# Designing a minibinder against an AsnC family transcriptional regulator

The site on this bacterial AsnC family transcriptional regulator poses a problem of mixed chemistry. Its helices present leucine, valine and methionine side chains alongside arginine, lysine and acidic residues. A binder has to cover the nonpolar surface without leaving the charged groups cut off from both water and a partner.

The target sequence is: MWLSTKGRYAVRIMLELALHDKGQIVSVREISGNQEITPQYVEQIMVKLRKAGLIESIRGPAGGYRLIKEASSITAGDIIRPLEGHIGPVFCVDPMISKKKCHRSPTCATKLLWKKVGEKMTEVLDTTTLDDLVKMDREMQGK

The starting binder, 65 residues long, is: DHGGPSPEEEEEIQFYIMEAALLMADPKGDSKKDRRARQLMMFVMIAPSAKEAERNMQKLAKVLQ

Computed backbone of the complex, before any changes:
């Protein structure tokens, strides 16, 4: 509806990588265990994150994944868009969908509310860096 | 199967995401929509459980009060 499971998990996976030391390789097993996501689903998400240029894969016995950009330069929106394509509710406010699927007029007050909500969500996603999330996560754990 | 929340719990998580987004869209709290509020909104959106989504949504509501 608002964010798919895949998009939400992509941000949590990126946060997991960013919580480790700069340049550290993190195994699928560790990501899977810490985020409680199956290894197969982690790998599916990693394909999209690698294609987006956010991570790189490292082969071998000590292999895994690591960030290839600074956490301060990656927004949550940069992570979600490769997974979702768009952000917002499915039928009334998505420009590609709402033209033909919403049975209400363009002046519908409910549609205008959800447009504003979608714009605010996009703003939050595009102004929150992965580094911001790391800092908050550490505060929640008393670090 | 991704190993995460049930379809029912996922729907509850989406409800808390909507509640948080409505709070962020409400101009009443605009002066308090700083980095902390944005971070709490993000943790609602990526919550692994409905319980965590609710907790962070309640913290966000208090910040914007």
């Amino acid at each position: 509806m608002w964010l798919s499971t895949k998009g939400r998990y992509a941000v949590r996976i990126m946060l997991e990588l960013a919580l480790h030391d700069k340049g550290q390789i993190v195994s699928v097993r560790e990501i899977s265990g810490n985020q409680e996501i199956t290894p197969q689903y982690v790998e599916q998400i990693m394909v999209k994150l690698r294609k987006a240029g956010l991570i790189e894969s490292i082969r071998g016995p000590a292999g895994g994944y690591r960030l290839i950009k600074e956490a301060s330069s990656i927004t949550a929106g940069d992570i979600i868009r490769p997974l979702e394509g768009h952000i917002g509710p499915v039928f009334c406010v998505d420009p590609m969908i709402s033209k033909k699927k919403c049975h209400r007029s363009p002046t519908c007050a409910t549609k205008l509310l959800w447009k504003k909500v979608g714009e605010k969500m996009t703003e939050v996603l595009d102004t929150t860096t992965l580094d911001d999330l790391v800092k908050m996560d550490r505060e929640m754990q008393g670090k | 199967d991704h190993g995460g929340p049930s379809p029912e719990e996922e729907e509850e998580i989406q409800f808390y995401i909507m509640e948080a987004a409505l709070l962020m869209a409400d101009p009443k709290g605009d002066s308090k929509k700083d980095r902390r509020a944005r971070q709490l909104m993000m943790f609602v959106m990526i919550a692994p459980s409905a319980k965590e989504a609710e907790r962070n949504m309640q913290k966000l509501a208090k910040v914007l009060q």

All structures and changes in binding described here are computed predictions, and none has been measured. The binder has three helices and initially meets the target through the first two and their adjoining loops. Each trial makes one mutation in the template, meaning the best binder so far, and is judged against it.

1. The binder carrying K59R is predicted to outperform the starting template. Binder Lys59, in helix 3, has no steady contact with the target, whereas arginine just reaches target Met140. Its broad guanidinium group may offer a little extra packing surface, but so light a touch hardly explains the gain, especially as binder His2 loses a hydrogen bond to target Tyr9. K59R is carried forward.

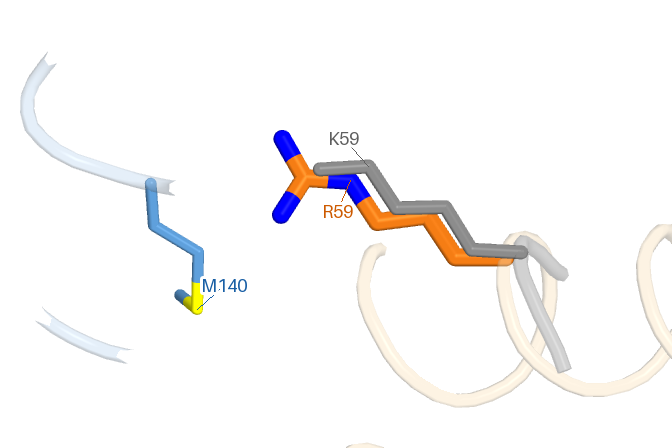
K59R near target Met140, with the old side chain in gray, the new one in orange and the target residue in blue. Here and below, any dashes link polar atoms that lie close in one sampled model; only those that persist from model to model count as bonds in the text.

2. M45Q renders the binder less sticky toward the target in the prediction. Binder Met45, in helix 2, lies against target Leu3, Met121 and Leu125. Glutamine keeps the first two contacts and makes a backbone hydrogen bond to target Arg8, but loses Leu125. The two side chains are similar in length, so the likely cost is that of taking a polar amide out of water and placing it among nonpolar groups. Met45 stays.

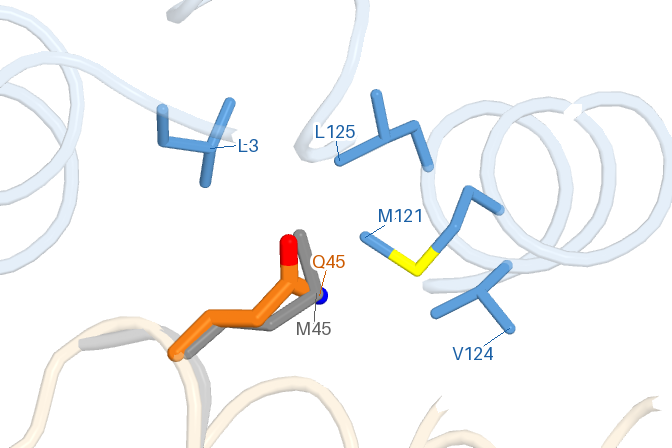
M45Q with target Leu3, Met121, Val124 and Leu125.

3. P5F is predicted to make the binder less potent. Binder Pro5, in the opening loop, only grazes target Arg8 and Tyr9, while phenylalanine rests against Tyr9. In helix 2, however, binder Arg38 loses its hydrogen bond to target Thr127, and binder Gln39 and Leu40 lose packing against target Asp132 and Met136, respectively. The local gain apparently does not repay these losses, and the mutation is dropped.

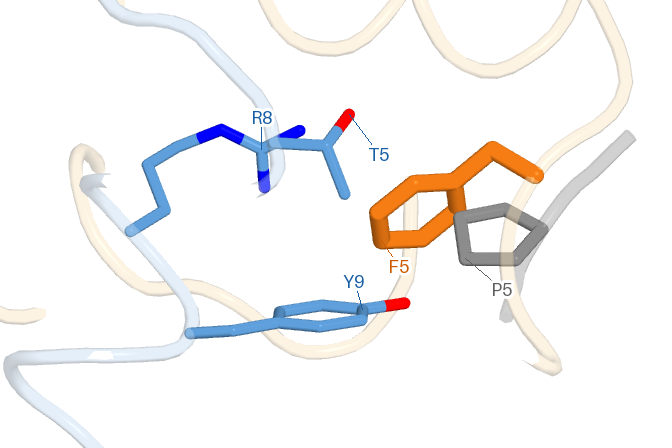
P5F with target Thr5, Arg8 and Tyr9.

4. The binder with I46L is a weaker predicted hit than the template. Binder Ile46, at the end of helix 2, contacts target Val11 and Arg12. Leucine keeps Val11 but exchanges Arg12 for target Leu133, and several other contacts rearrange. Because the two residues are isomers, the result points to shape: branching next to the backbone seems to fit this spot better than branching one carbon farther out. Ile46 is retained.

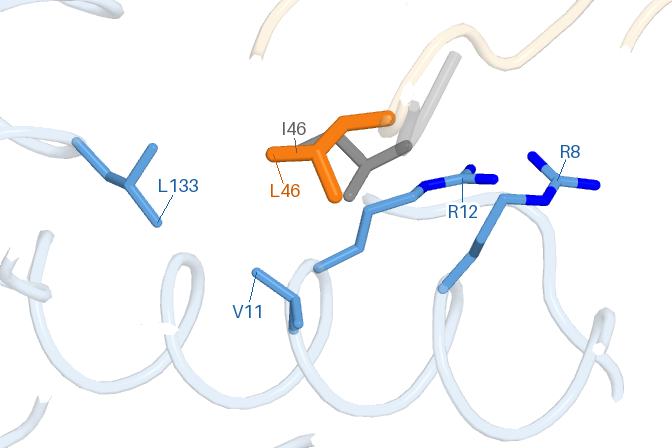
I46L with target Arg8, Val11, Arg12 and Leu133.

5. A21V is estimated to leave binding about the same. Binder Ala21, in helix 1, touches target Met121, and the larger valine also reaches target Val117 and Lys120. Along the same helix, though, binder Ile17, Leu22 and Ala25 lose their respective contacts with target Trp2, Leu113 and Val117. The added bulk appears to redistribute the packing without improving it, and the template is unchanged.

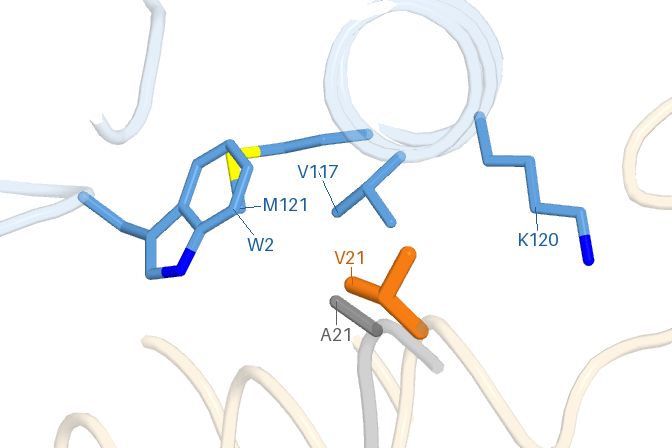
A21V with target Trp2, Val117, Lys120 and Met121.

6. Q39A yields a binder predicted to be tighter. Binder Gln39, in helix 2, contacts target Asp132 and Met136 and donates a hydrogen bond to the Asp132 backbone. Alanine keeps only Met136. Among the changes elsewhere, binder Gly3 and Gly4 gain backbone hydrogen bonds to target Tyr9. An interfacial hydrogen bond replaces bonds to water and can be worth little overall, so alanine's compactness and strong preference for helices may outweigh the loss. Q39A joins K59R in the template.

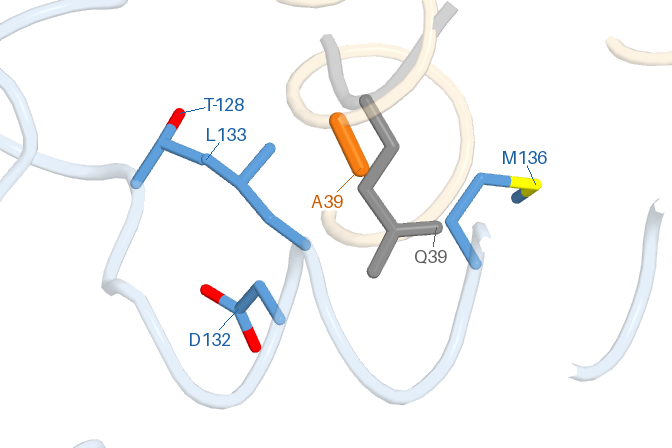
Q39A with target Thr128, Asp132, Leu133 and Met136.

7. The binder carrying M42F is predicted to underperform the template by a wide margin. Binder Met42, in helix 2, occupies a largely nonpolar pocket formed by target Ala76, Val124, Leu125, Thr128 and Leu133. Phenylalanine reaches target Val11 but gives up Val124 and Thr128, and the bonds from binder Gly3 and Gly4 to target Tyr9 disappear. A rigid, flat ring probably cannot follow the contour of the pocket as flexible methionine does. Met42 stays.

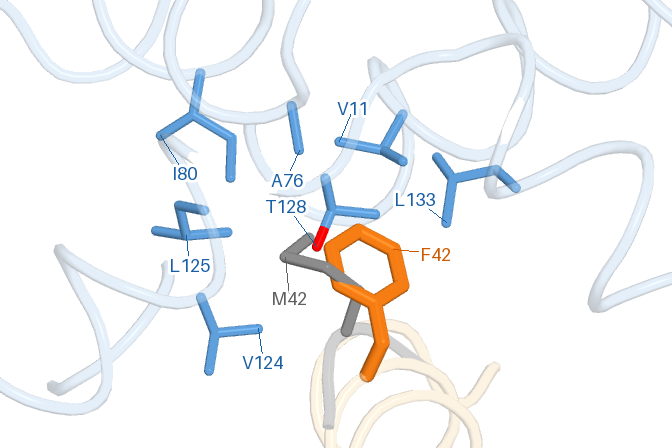
M42F with target Val11, Ala76, Ile80, Val124, Leu125, Thr128 and Leu133.

8. M42W makes the modelled binder less sticky toward the target. Tryptophan keeps all the partners of binder Met42 and adds target Met136. Yet binder Gly3 and Gly4 again lose their bonds to target Tyr9, and binder Met24 loses a backbone hydrogen bond to target Lys120. Accommodating the large ring may disturb the fit elsewhere, so touching more residues need not help. The mutation is discarded.

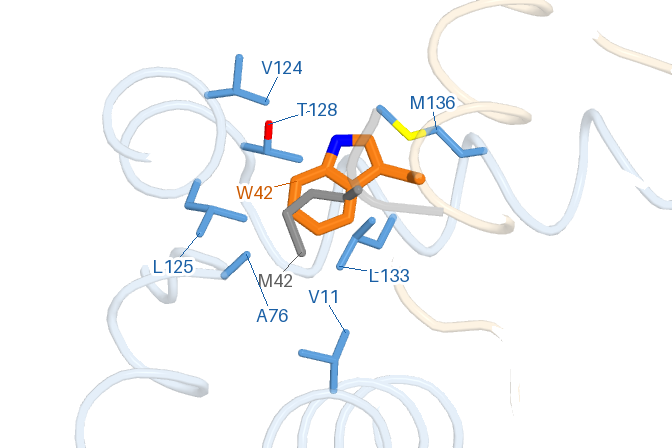
M42W with target Val11, Ala76, Val124, Leu125, Thr128, Leu133 and Met136.

9. K32E renders the binder neither more nor less potent in the prediction. Binder position 32 lies in the loop before helix 2, where neither lysine nor glutamate makes a lasting contact with the target. Even a reversal of charge seems to matter little here, presumably because the side chain stays in water. The template keeps Lys32.

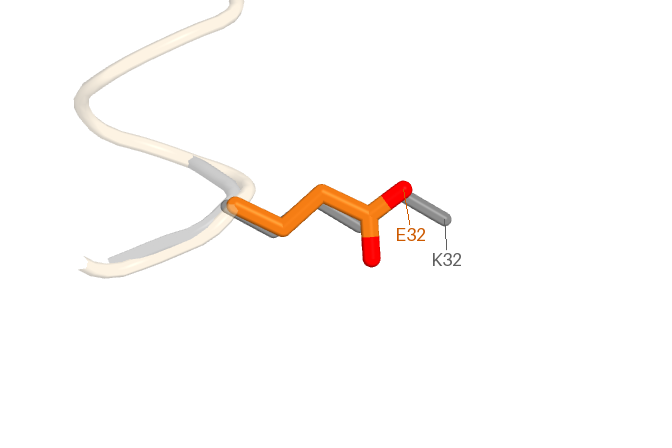
K32E, with no target residue close enough to be drawn.

10. The binder with A25I is a predicted hit comparable to the template. Binder Ala25, in helix 1, only brushes target Lys120, whereas Ile25 makes a backbone hydrogen bond to it, and the binder shifts on the target. Binder Phe15 gains a contact with target Trp2, but binder Glu10 loses its salt bridge to target Arg8. The gains and losses of the new arrangement appear to cancel, and the mutation is not adopted.

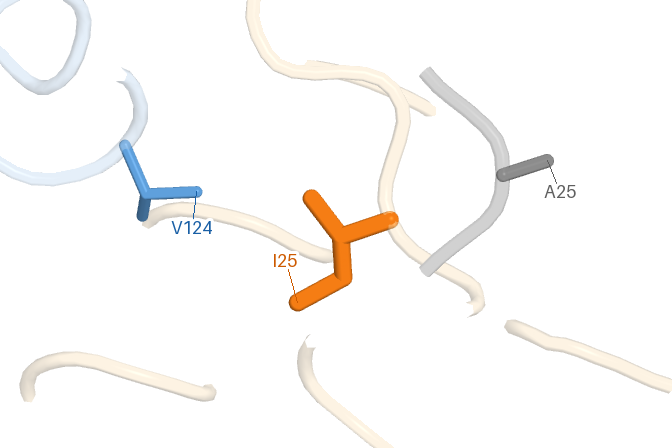
A25I near target Val124, with the old binder laid onto the new pose.

11. Q14R is estimated to make little difference to binding. Binder Gln14, in helix 1, lies against target Trp2, and arginine does the same. Both side chains have methylene groups and a flat polar end that can rest on an indole ring. The new charge forms no salt bridge, which may be why it adds nothing. Gln14 remains.

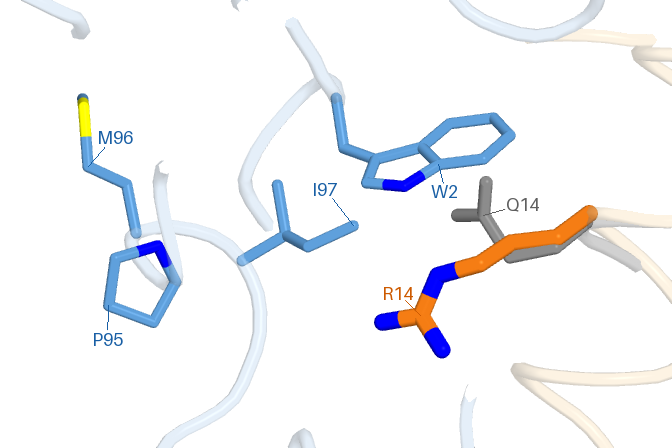
Q14R with target Trp2, Pro95, Met96 and Ile97.

12. P48G yields a tighter binder in the prediction. Binder Pro48, in the loop after helix 2, presses against target Arg12, while glycine only skims target Tyr9 and Arg12. Elsewhere, binder Pro5, Ala21 and Met24 gain packing against target Tyr9, Met121 and Lys120, respectively, although the Gly3 and Gly4 hydrogen bonds are lost. Exchanging the most constrained residue for the most flexible may let the loop relax and the helices settle. P48G is carried forward with Q39A and K59R.

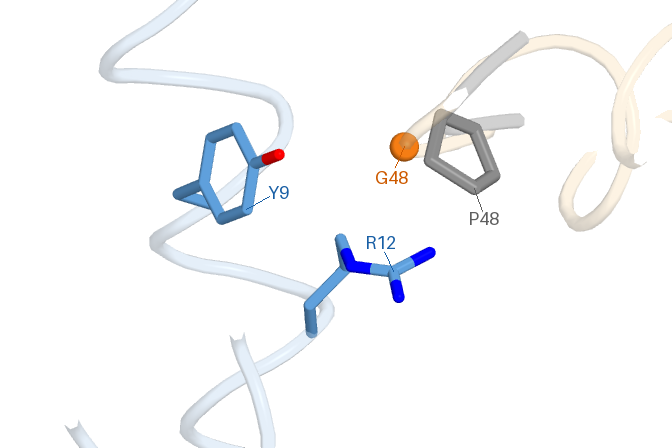
P48G with target Tyr9 and Arg12.

13. The binder carrying M24H is predicted to underperform the new template. Binder Met24, in helix 1, lies along target Lys120. With histidine, a backbone hydrogen bond replaces this packing, and binder Ala21 and Ala25 part from target Met121 and Val117. Lysine is mostly hydrocarbon below its charged tip, and a pliable methionine probably suits that surface better than a polar ring does. Met24 is kept.

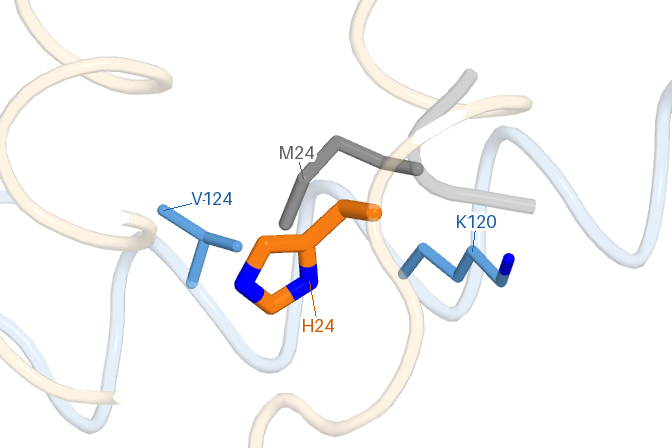
M24H with target Lys120 and Val124.

14. A25I, now made in the template containing Gly48, is predicted to render the binder less sticky. Here binder Ala25 sits against target Val117, whereas isoleucine finds no steady partner. Binder His2 also loses its backbone hydrogen bond with target Thr38. The same mutation is neutral in trial 10, perhaps because alanine has almost no contact to lose there. A result obtained on one template need not transfer to another. Ala25 stays.

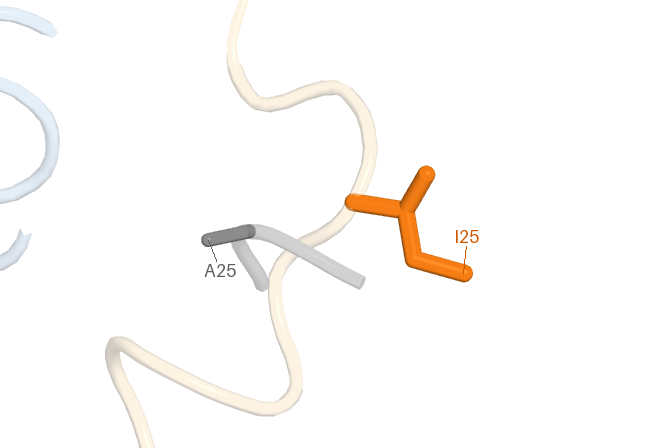
A25I, with the old binder laid onto the new pose and no target residue near enough to be drawn.

15. A47V makes the binder far less potent in the prediction. Binder Ala47, just after helix 2, forms a backbone hydrogen bond to target Arg8. Valine loses this bond and scarcely reaches target Arg12. The binder moves, and its His2, Met18 and Ala21 lose contact with target Tyr41, Trp114 and Met121, respectively. A side chain branched so near the backbone may disfavor the loop shape that presents the bond. The mutation is rejected.

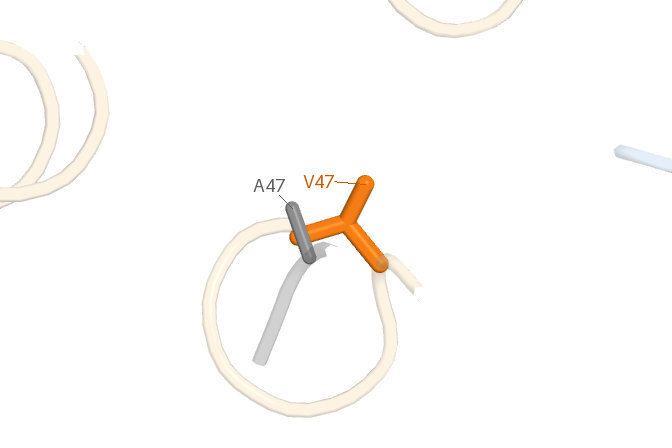
A47V, with the old binder laid onto the new pose and no target residue within drawing range.

16. The binder with M42E is a weaker predicted hit than the template. Of the target residues surrounding binder Met42, glutamate retains only Ala76 and Leu133. A carboxylate is costly to bury without a countercharge, which probably accounts for the loss. Together with trials 7 and 8, this suggests that the pocket favors a side chain that is both nonpolar and slender. Met42 is again retained.

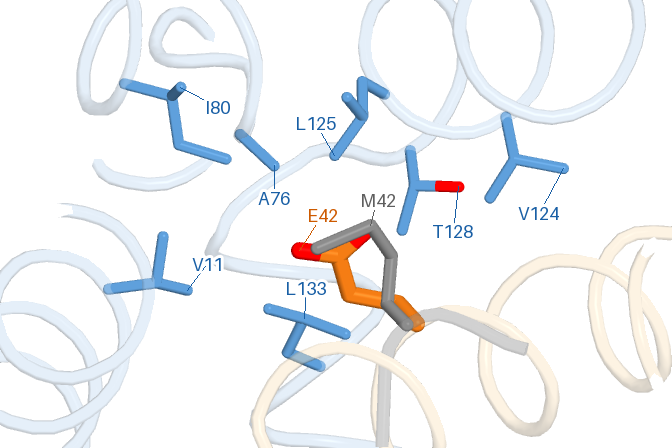
M42E with target Val11, Ala76, Ile80, Val124, Leu125, Thr128 and Leu133.

17. R36V is estimated to diminish binding. Binder Arg36, in helix 2, both contacts target Met136 and forms a salt bridge with target Glu139. Valine preserves the packing but cannot pair with the acid. The missing salt bridge is the simplest explanation, although valine's lower preference for helices may contribute. The template keeps Arg36.

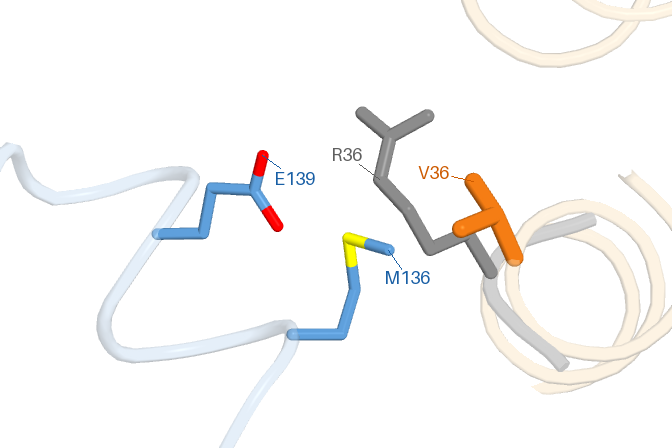
R36V with target Met136 and Glu139.

The best design overall is the template from trial 12, which combines Q39A, P48G and K59R. It is predicted to bind far better than the starting binder, and its interface is modelled with confidence.

Its sequence is: DHGGPSPEEEEEIQFYIMEAALLMADPKGDSKKDRRARALMMFVMIAGSAKEAERNMQRLAKVLQ

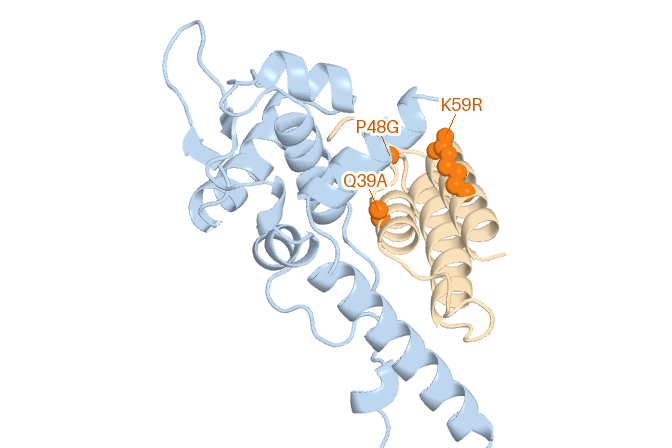
The final complex, with the target in pale blue, the binder in pale orange and the side chains that differ from the start as orange spheres.

For this target, the predictions favor a nonpolar face on binder helix 2, with flexible Met42 in the pocket around target Ala76 and Leu125, Met45 against target Leu3 and Met121, and Ile46 against target Val11 and Arg12. Binder Phe43 extends this face, although no trial tests it. On helix 1, they favor Met24 along target Lys120 and a small residue at position 25, while extra bulk at position 21 brings no gain. Around this core, binder Glu10, Arg35, Arg36 and Glu52 pair with target Arg8, Asp132, Glu139 and Arg12, respectively, with only the Arg36 pair probed by mutation.

The predictions also favor small binder residues at positions 39, 47 and 48, and arginine at position 59 beside target Met140. The changes they disfavor are aromatic rings or a negative charge at position 42, a polar amide at 45, leucine at 46, phenylalanine at 5, histidine at 24, and valine at 36 or, especially, at 47.